# Fitting a minibinder to an anti-sigma factor antagonist

The target is an anti-sigma factor antagonist from Catellatospora, or possibly one domain of it. Every structure and binding verdict here comes from computer prediction, with nothing measured.

Target sequence: MSDSLAQVIVAEDRGRPVLRINGEVDMSNVDEVDEQLRSAAADTPSVLLDLTELGFLDSQGLRMIQRLADDNREKGKAMVVIAPESSVVGSLLALTGMDKTVDVRQALPD

Starting binder, 81 residues: SREERERRNRDPALAERVRQEAQRVLRAAEAKLRASGLPEGIVRGGMEYLRKEKKIIESAPRVLKLAYALDAFRMILKRLQ

The binder docks mainly through helices 3 and 4. Its L33, I42, M75, I76 and R79 gather around target L95 and T96, while its Y49 lies against target F56, D58 and L92. Binder E53, K65 and Y68 face the polar stretch of target D58, S59 and Q60.

Each trial edits the binder and is compared with the template, the best design so far.

## Helices 3 and 4 along the target

Problem 1. Should E53N/A69L/I76F be expected to bind worse than the template?

Solution. Yes, far worse, and no reliable pose emerges. In the template, E53 hydrogen-bonds to target S59, A69 grazes that serine, and I76 rests on target L95 and T96. Two edits add bulk to helix 4, but the blame cannot be divided.

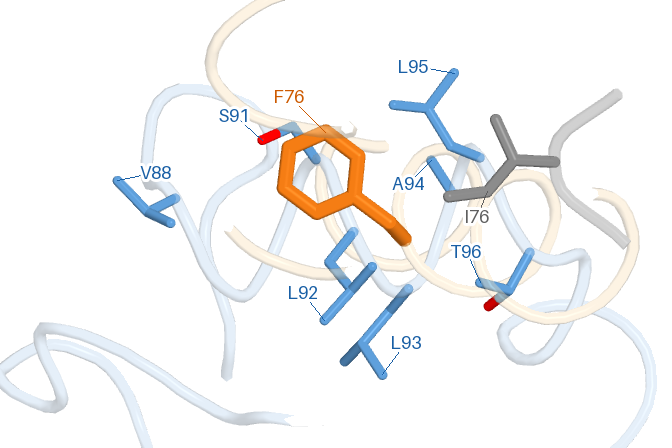
I76F near target L92, L95 and T96, with the old side chain gray, the new one orange and target residues blue. Dashes in these pictures mark polar contacts in a single prediction; the discussion ignores those that don't recur across predictions.

Problem 2. Which is predicted to bind more tightly, A69I or the template?

Solution. The template. The larger helix 4 side chain brushes target F56 instead of S59. Binder Y49 and Y68 gain packing, but K65 switches its salt bridge from target D58 to D26, suggesting that isoleucine shifts the fit.

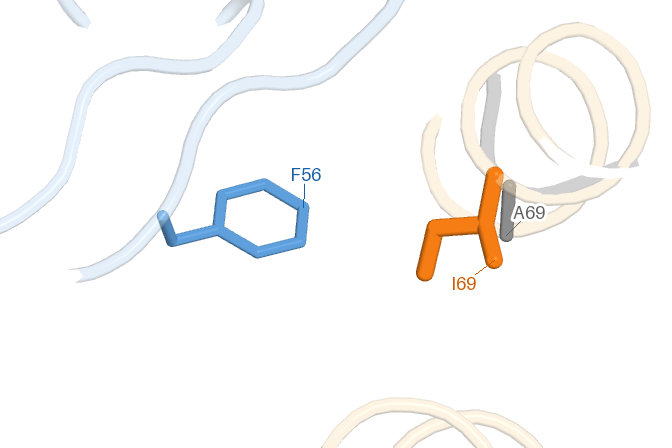
A69I beside target F56.

Problem 3. Does G46R improve, impair or maintain predicted binding?

Solution. It likely impairs it severely, leaving the docking uncertain. This helix 3 glycine lies just against target S91 and L95, where a long arginine probably has no room.

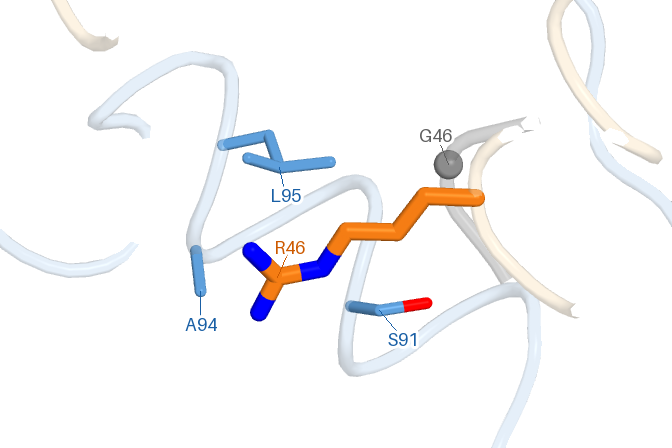
G46R beside target S91, A94 and L95.

Problem 4. Is K65R harmful or helpful in the model?

Solution. Harmful, apparently. From helix 4, lysine forms a salt bridge with target D58, hydrogen-bonds to S59 and packs against M27 and Q60. Arginine keeps only M27, so matching the charge seems insufficient.

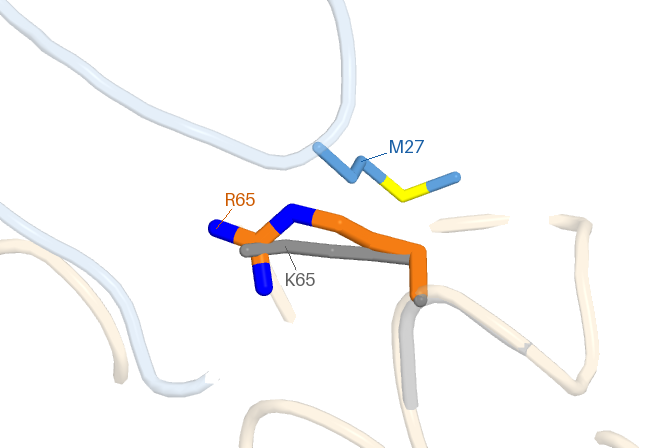
K65R beside target M27.

Problem 5. Should we expect E53K to leave binding intact or change it?

Solution. Expect a large change for the worse, without a dependable pose. The helix 3 glutamate sits near the like-charged target D58, so lysine looks attractive on paper. Losing glutamate's hydrogen bond to target S59 may matter, but the contacts do not settle the cause.

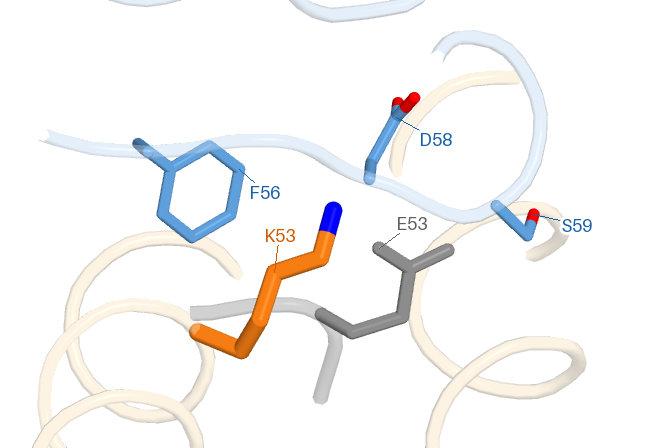
E53K near target F56, D58 and S59.

Problem 6. Does G45A/K65R/A69N hurt predicted binding?

Solution. Yes, it does. Binder A45 now packs against target V88, and binder N69 and Y49 hydrogen-bond to target S59. However, R65 again lacks lysine's polar links to target D58 and S59. Since K65R loses on its own, it is a plausible contributor.

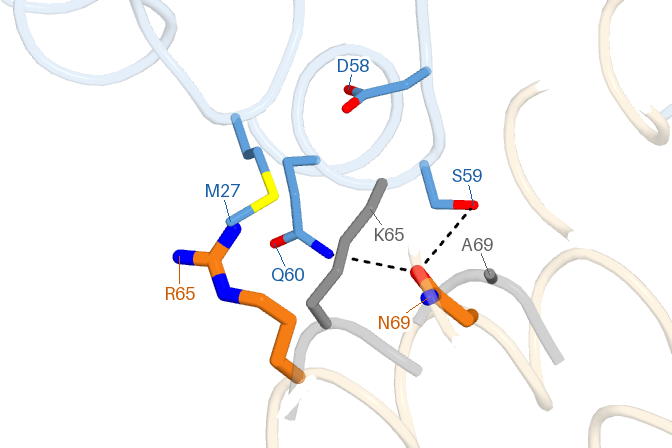
K65R and A69N near target M27, D58, S59 and Q60.

Problem 7. Would A69D be expected to bind worse than the template?

Solution. Yes, much worse, with no trustworthy placement. Aspartate brings a negative charge beside target S59, whose neighbor D58 is also acidic. Every replacement tried here is larger than alanine, so crowding may contribute too.

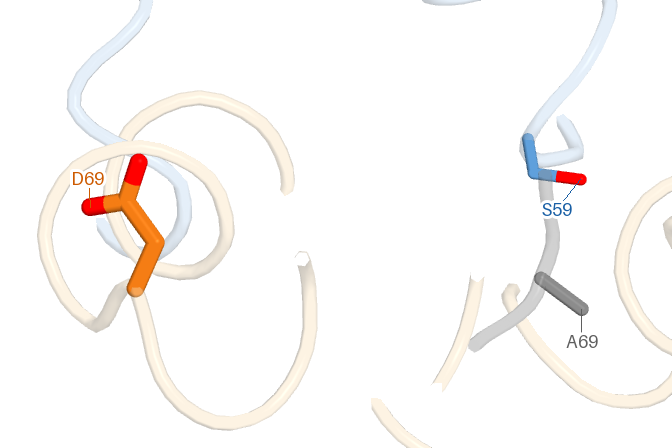
A69D beside target S59.

## Around target L95

Problem 8. Between I42L and the template, which has the tighter predicted binding?

Solution. I42L, which becomes the template. Both side chains reach from helix 3 to target S91 and L95, so the contacts alone do not explain the gain. Leucine may fit more comfortably, and it generally suits helices better.

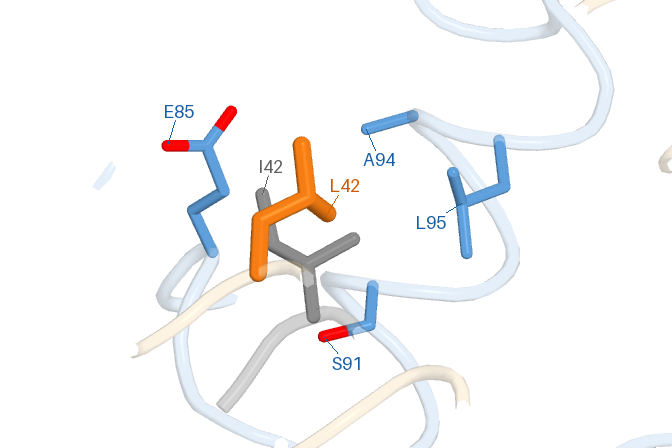
I42L among target E85, S91, A94 and L95.

Problem 9. Is D71E/I76V/L80V likely to improve, impair or maintain binding?

Solution. It likely impairs it badly, and no convincing complex forms. On helix 4, D71 has no consistent partner, I76 meets target L95 and T96, and L80 skims target L95. Two smaller valines could loosen the hydrophobic packing, though no edit is tested alone.

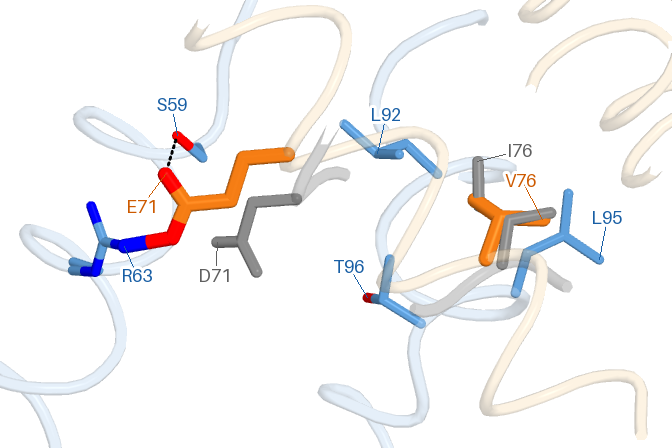
I76V and D71E near target S59, R63, L95 and T96.

Problem 10. Does the model find R79L harmful or helpful?

Solution. Very harmful, apparently, with the pose left unresolved. This helix 4 arginine packs against target L95 and hydrogen-bonds to the backbone of target A94. Leucine removes a like charge near target K100, but its side chain cannot hydrogen-bond, which may be the greater cost.

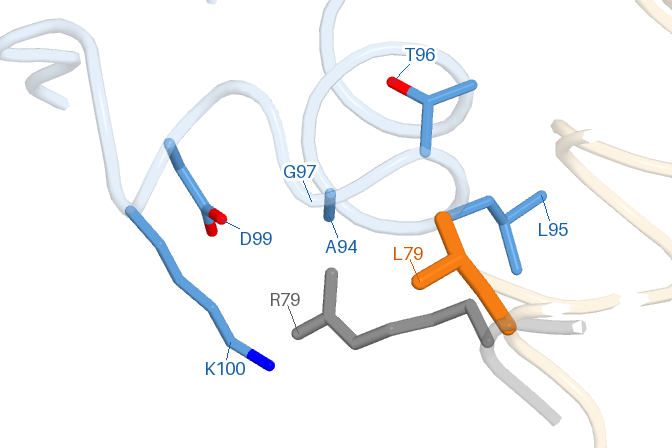
R79L near target A94, L95 and K100.

Problem 11. Will L42Q preserve predicted binding or alter it?

Solution. Alter it, greatly for the worse. Leucine's packing against target S91 and L95 fades to glancing contact with these and target E85. A polar amide seems a poor substitute for a hydrocarbon here.

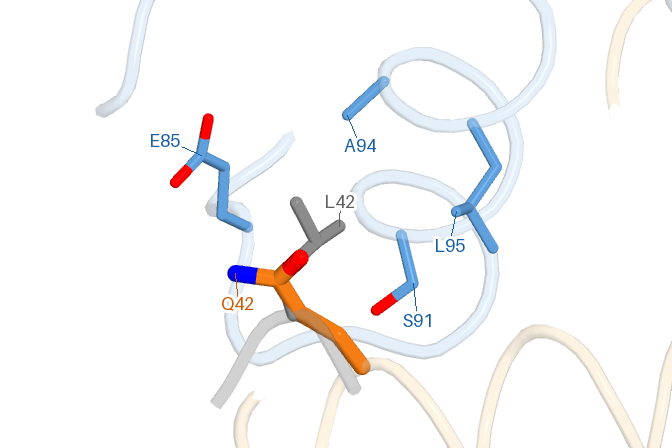
L42Q among target E85, S91, A94 and L95.

Problem 12. Is I76W predicted to hurt binding?

Solution. Yes, severely, and the binder finds no secure pose. Isoleucine already fits against target L95 and T96, and tryptophan's double ring probably overfills that space.

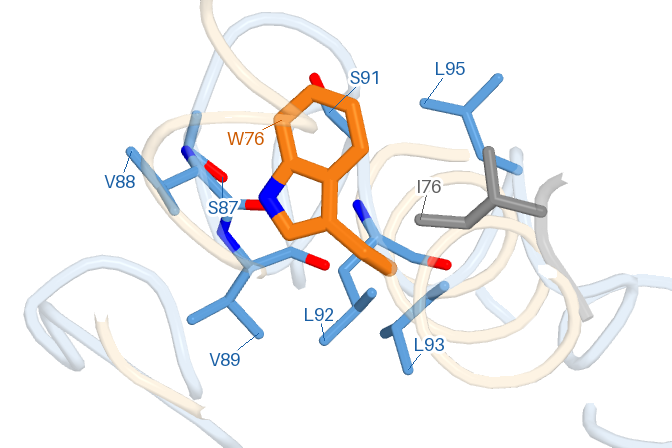
I76W near target V88, S91, L92 and L95.

Problem 13. Should L80M bind worse than the template, by prediction?

Solution. Yes, far worse, with no credible docking. Leucine, at the end of helix 4, only grazes target L95, so its target contacts do not explain so large a loss. It might help brace the binder's own helices.

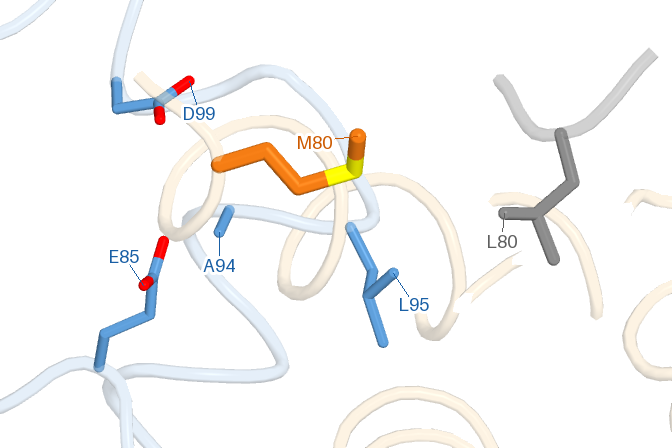
L80M near target A94, L95 and D99.

Problem 14. Compare G41S/L42Y/R79Y with the template: which is expected to bind more tightly?

Solution. The template, by a wide margin; the variant has no reliable pose. Binder G41 lies lightly against target S86 and S91, while L42 and R79 both pack against target L95. Two tyrosines could crowd that patch, but the individual effects are unknown.

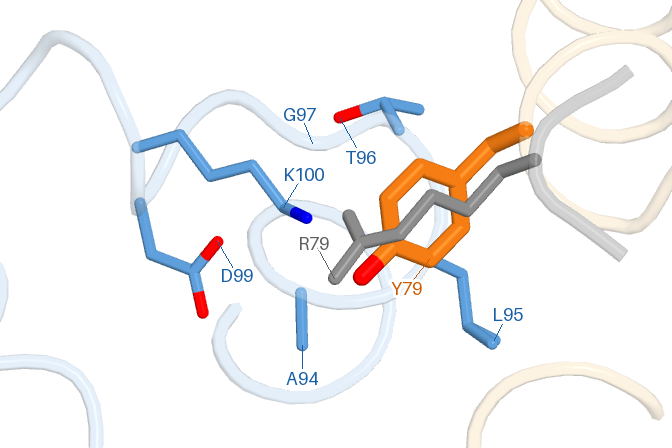
R79Y near target A94, L95, T96 and K100.

Problem 15. Would L33S raise, lower or maintain predicted affinity?

Solution. It likely lowers it sharply, and the placement becomes doubtful. Leucine reaches from helix 2 to target L95. Small, polar serine would give up that hydrophobic contact and may also weaken the binder's core.

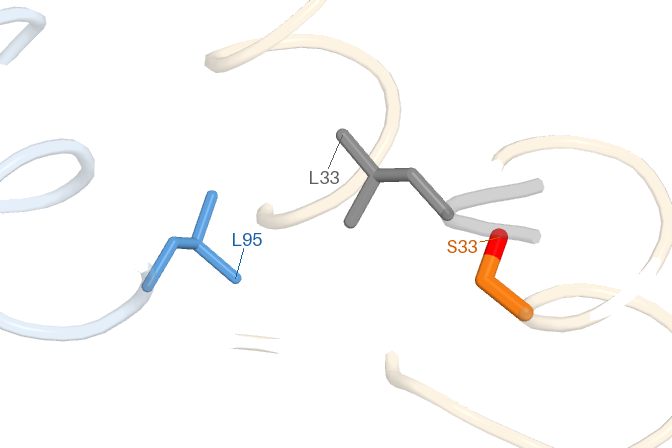
L33S beside target L95.

## Target S59 and the flanking surfaces

Problem 16. Is A72V predicted to be harmful or helpful?

Solution. Very helpful, apparently, and it joins the template. On helix 4, alanine scarcely reaches target S59, whereas valine packs against it. The backbone of binder G45 gains a hydrogen bond to target S91, and binder Y49 gains one to the target L57 backbone. Filling a small gap seems to seat both helices better.

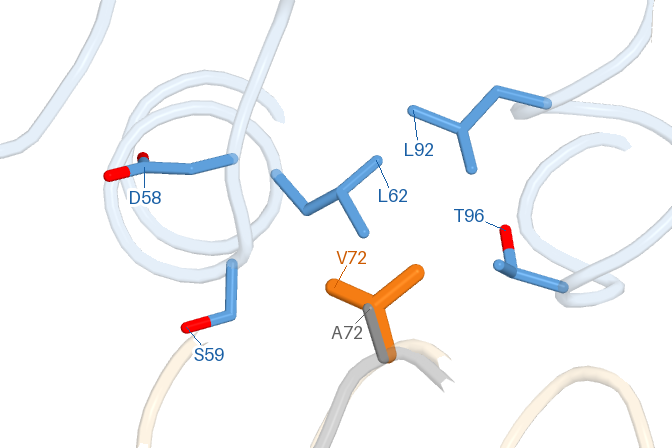
A72V among target D58, S59, L62 and L92.

Problem 17. Should G45A/E53A/R79N leave modelled binding intact or change it?

Solution. Change it for the better, so all three edits carry forward. Binder A45 adds packing against target S86, while A53 largely gives up glutamate's current contact with target F56. Binder N79 hydrogen-bonds to target K100 and the backbones of target A94 and L95, and packs against target L95 and T96. A neutral amide plausibly suits this site by offering hydrogen bonds without repulsion, though no single edit can claim the gain.

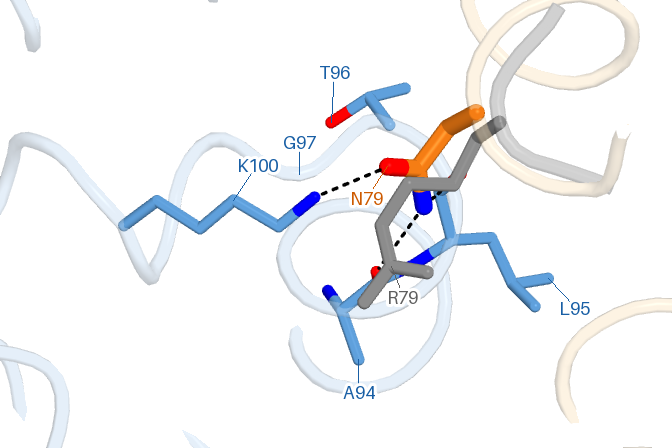
R79N among target A94, L95, T96 and K100.

Problem 18. Does K52R/A53R/Y68T hurt binding in the model?

Solution. Yes, greatly. Binder R52 trades a hydrogen bond to the target G55 backbone for a salt bridge with target E24, and both new arginines pack against target F56. But T68 loses tyrosine's packing against target M27, D58 and Q60, and binder A45 and G46 lose their hydrogen bonds to target S91. These losses may outweigh the gains, though the edits cannot be separated.

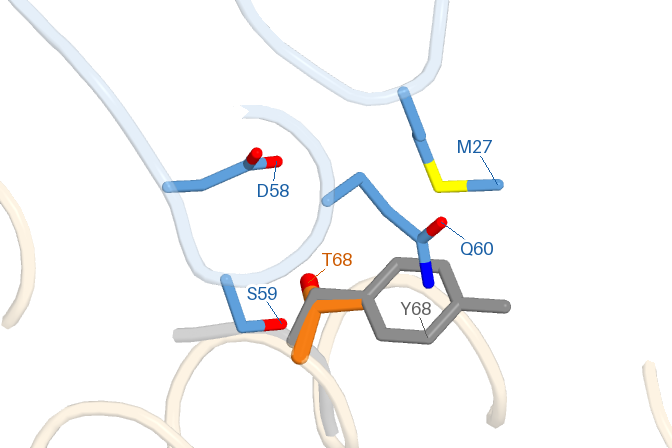
Y68T near target M27, D58, S59 and Q60.

Problem 19. Is G41E expected to bind worse than the template?

Solution. No, about the same, so the template stays. Glycine on helix 3 skims target E85 and S86, and glutamate packs against that serine. This spot seems to have room for a side chain without rewarding the extra contact.

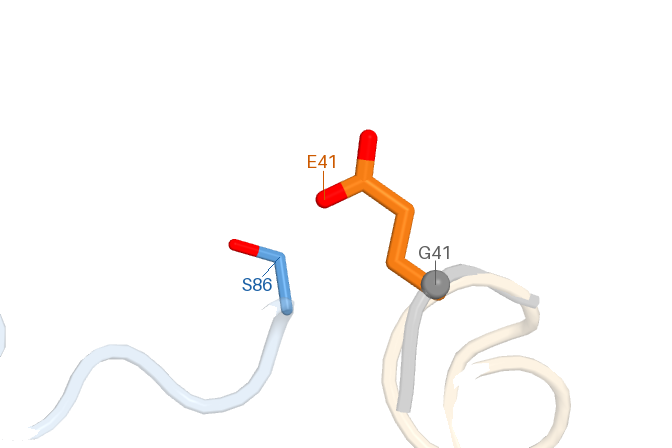
G41E beside target S86.

## What this target wants

The best design carries I42L/G45A/E53A/A72V/R79N. It has a confidently modelled interface and is predicted to bind far better than the start.

Final binder: SREERERRNRDPALAERVRQEAQRVLRAAEAKLRASGLPEGLVRAGMEYLRKAKKIIESAPRVLKLAYALDVFRMILKNLQ

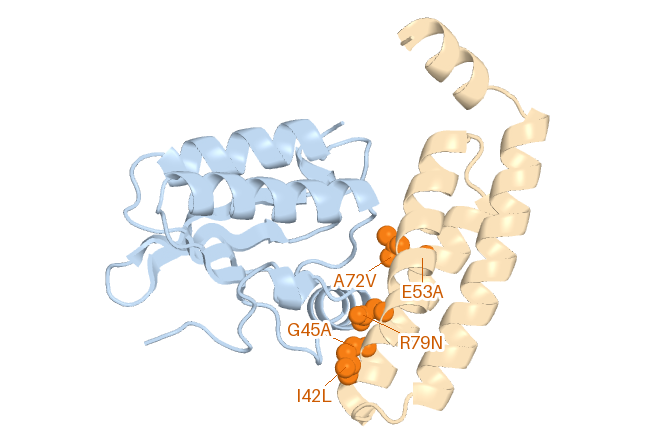
The final complex, with the target pale blue, the binder pale orange and side chains that differ from the start as orange spheres.

The predictions favor a close hydrophobic fit around target L95, supplied by binder L33, L42 and I76, with L80 retained nearby. Beside them, binder position 79 appears to want hydrogen bonding, with asparagine as part of the best combination. On helix 3, they favor small A45 and G46 against target S91, and the ring of Y49 against target F56, V88 and L92.

Around target D58 and S59, they favor valine at binder position 72, alongside A69, aromatic Y68 and K65, which ends up paired with target D26. They discourage bulk at binder positions 46, 69 and 76, polar replacements at 33 and 42, and lysine at 53, however appealing its charge looks.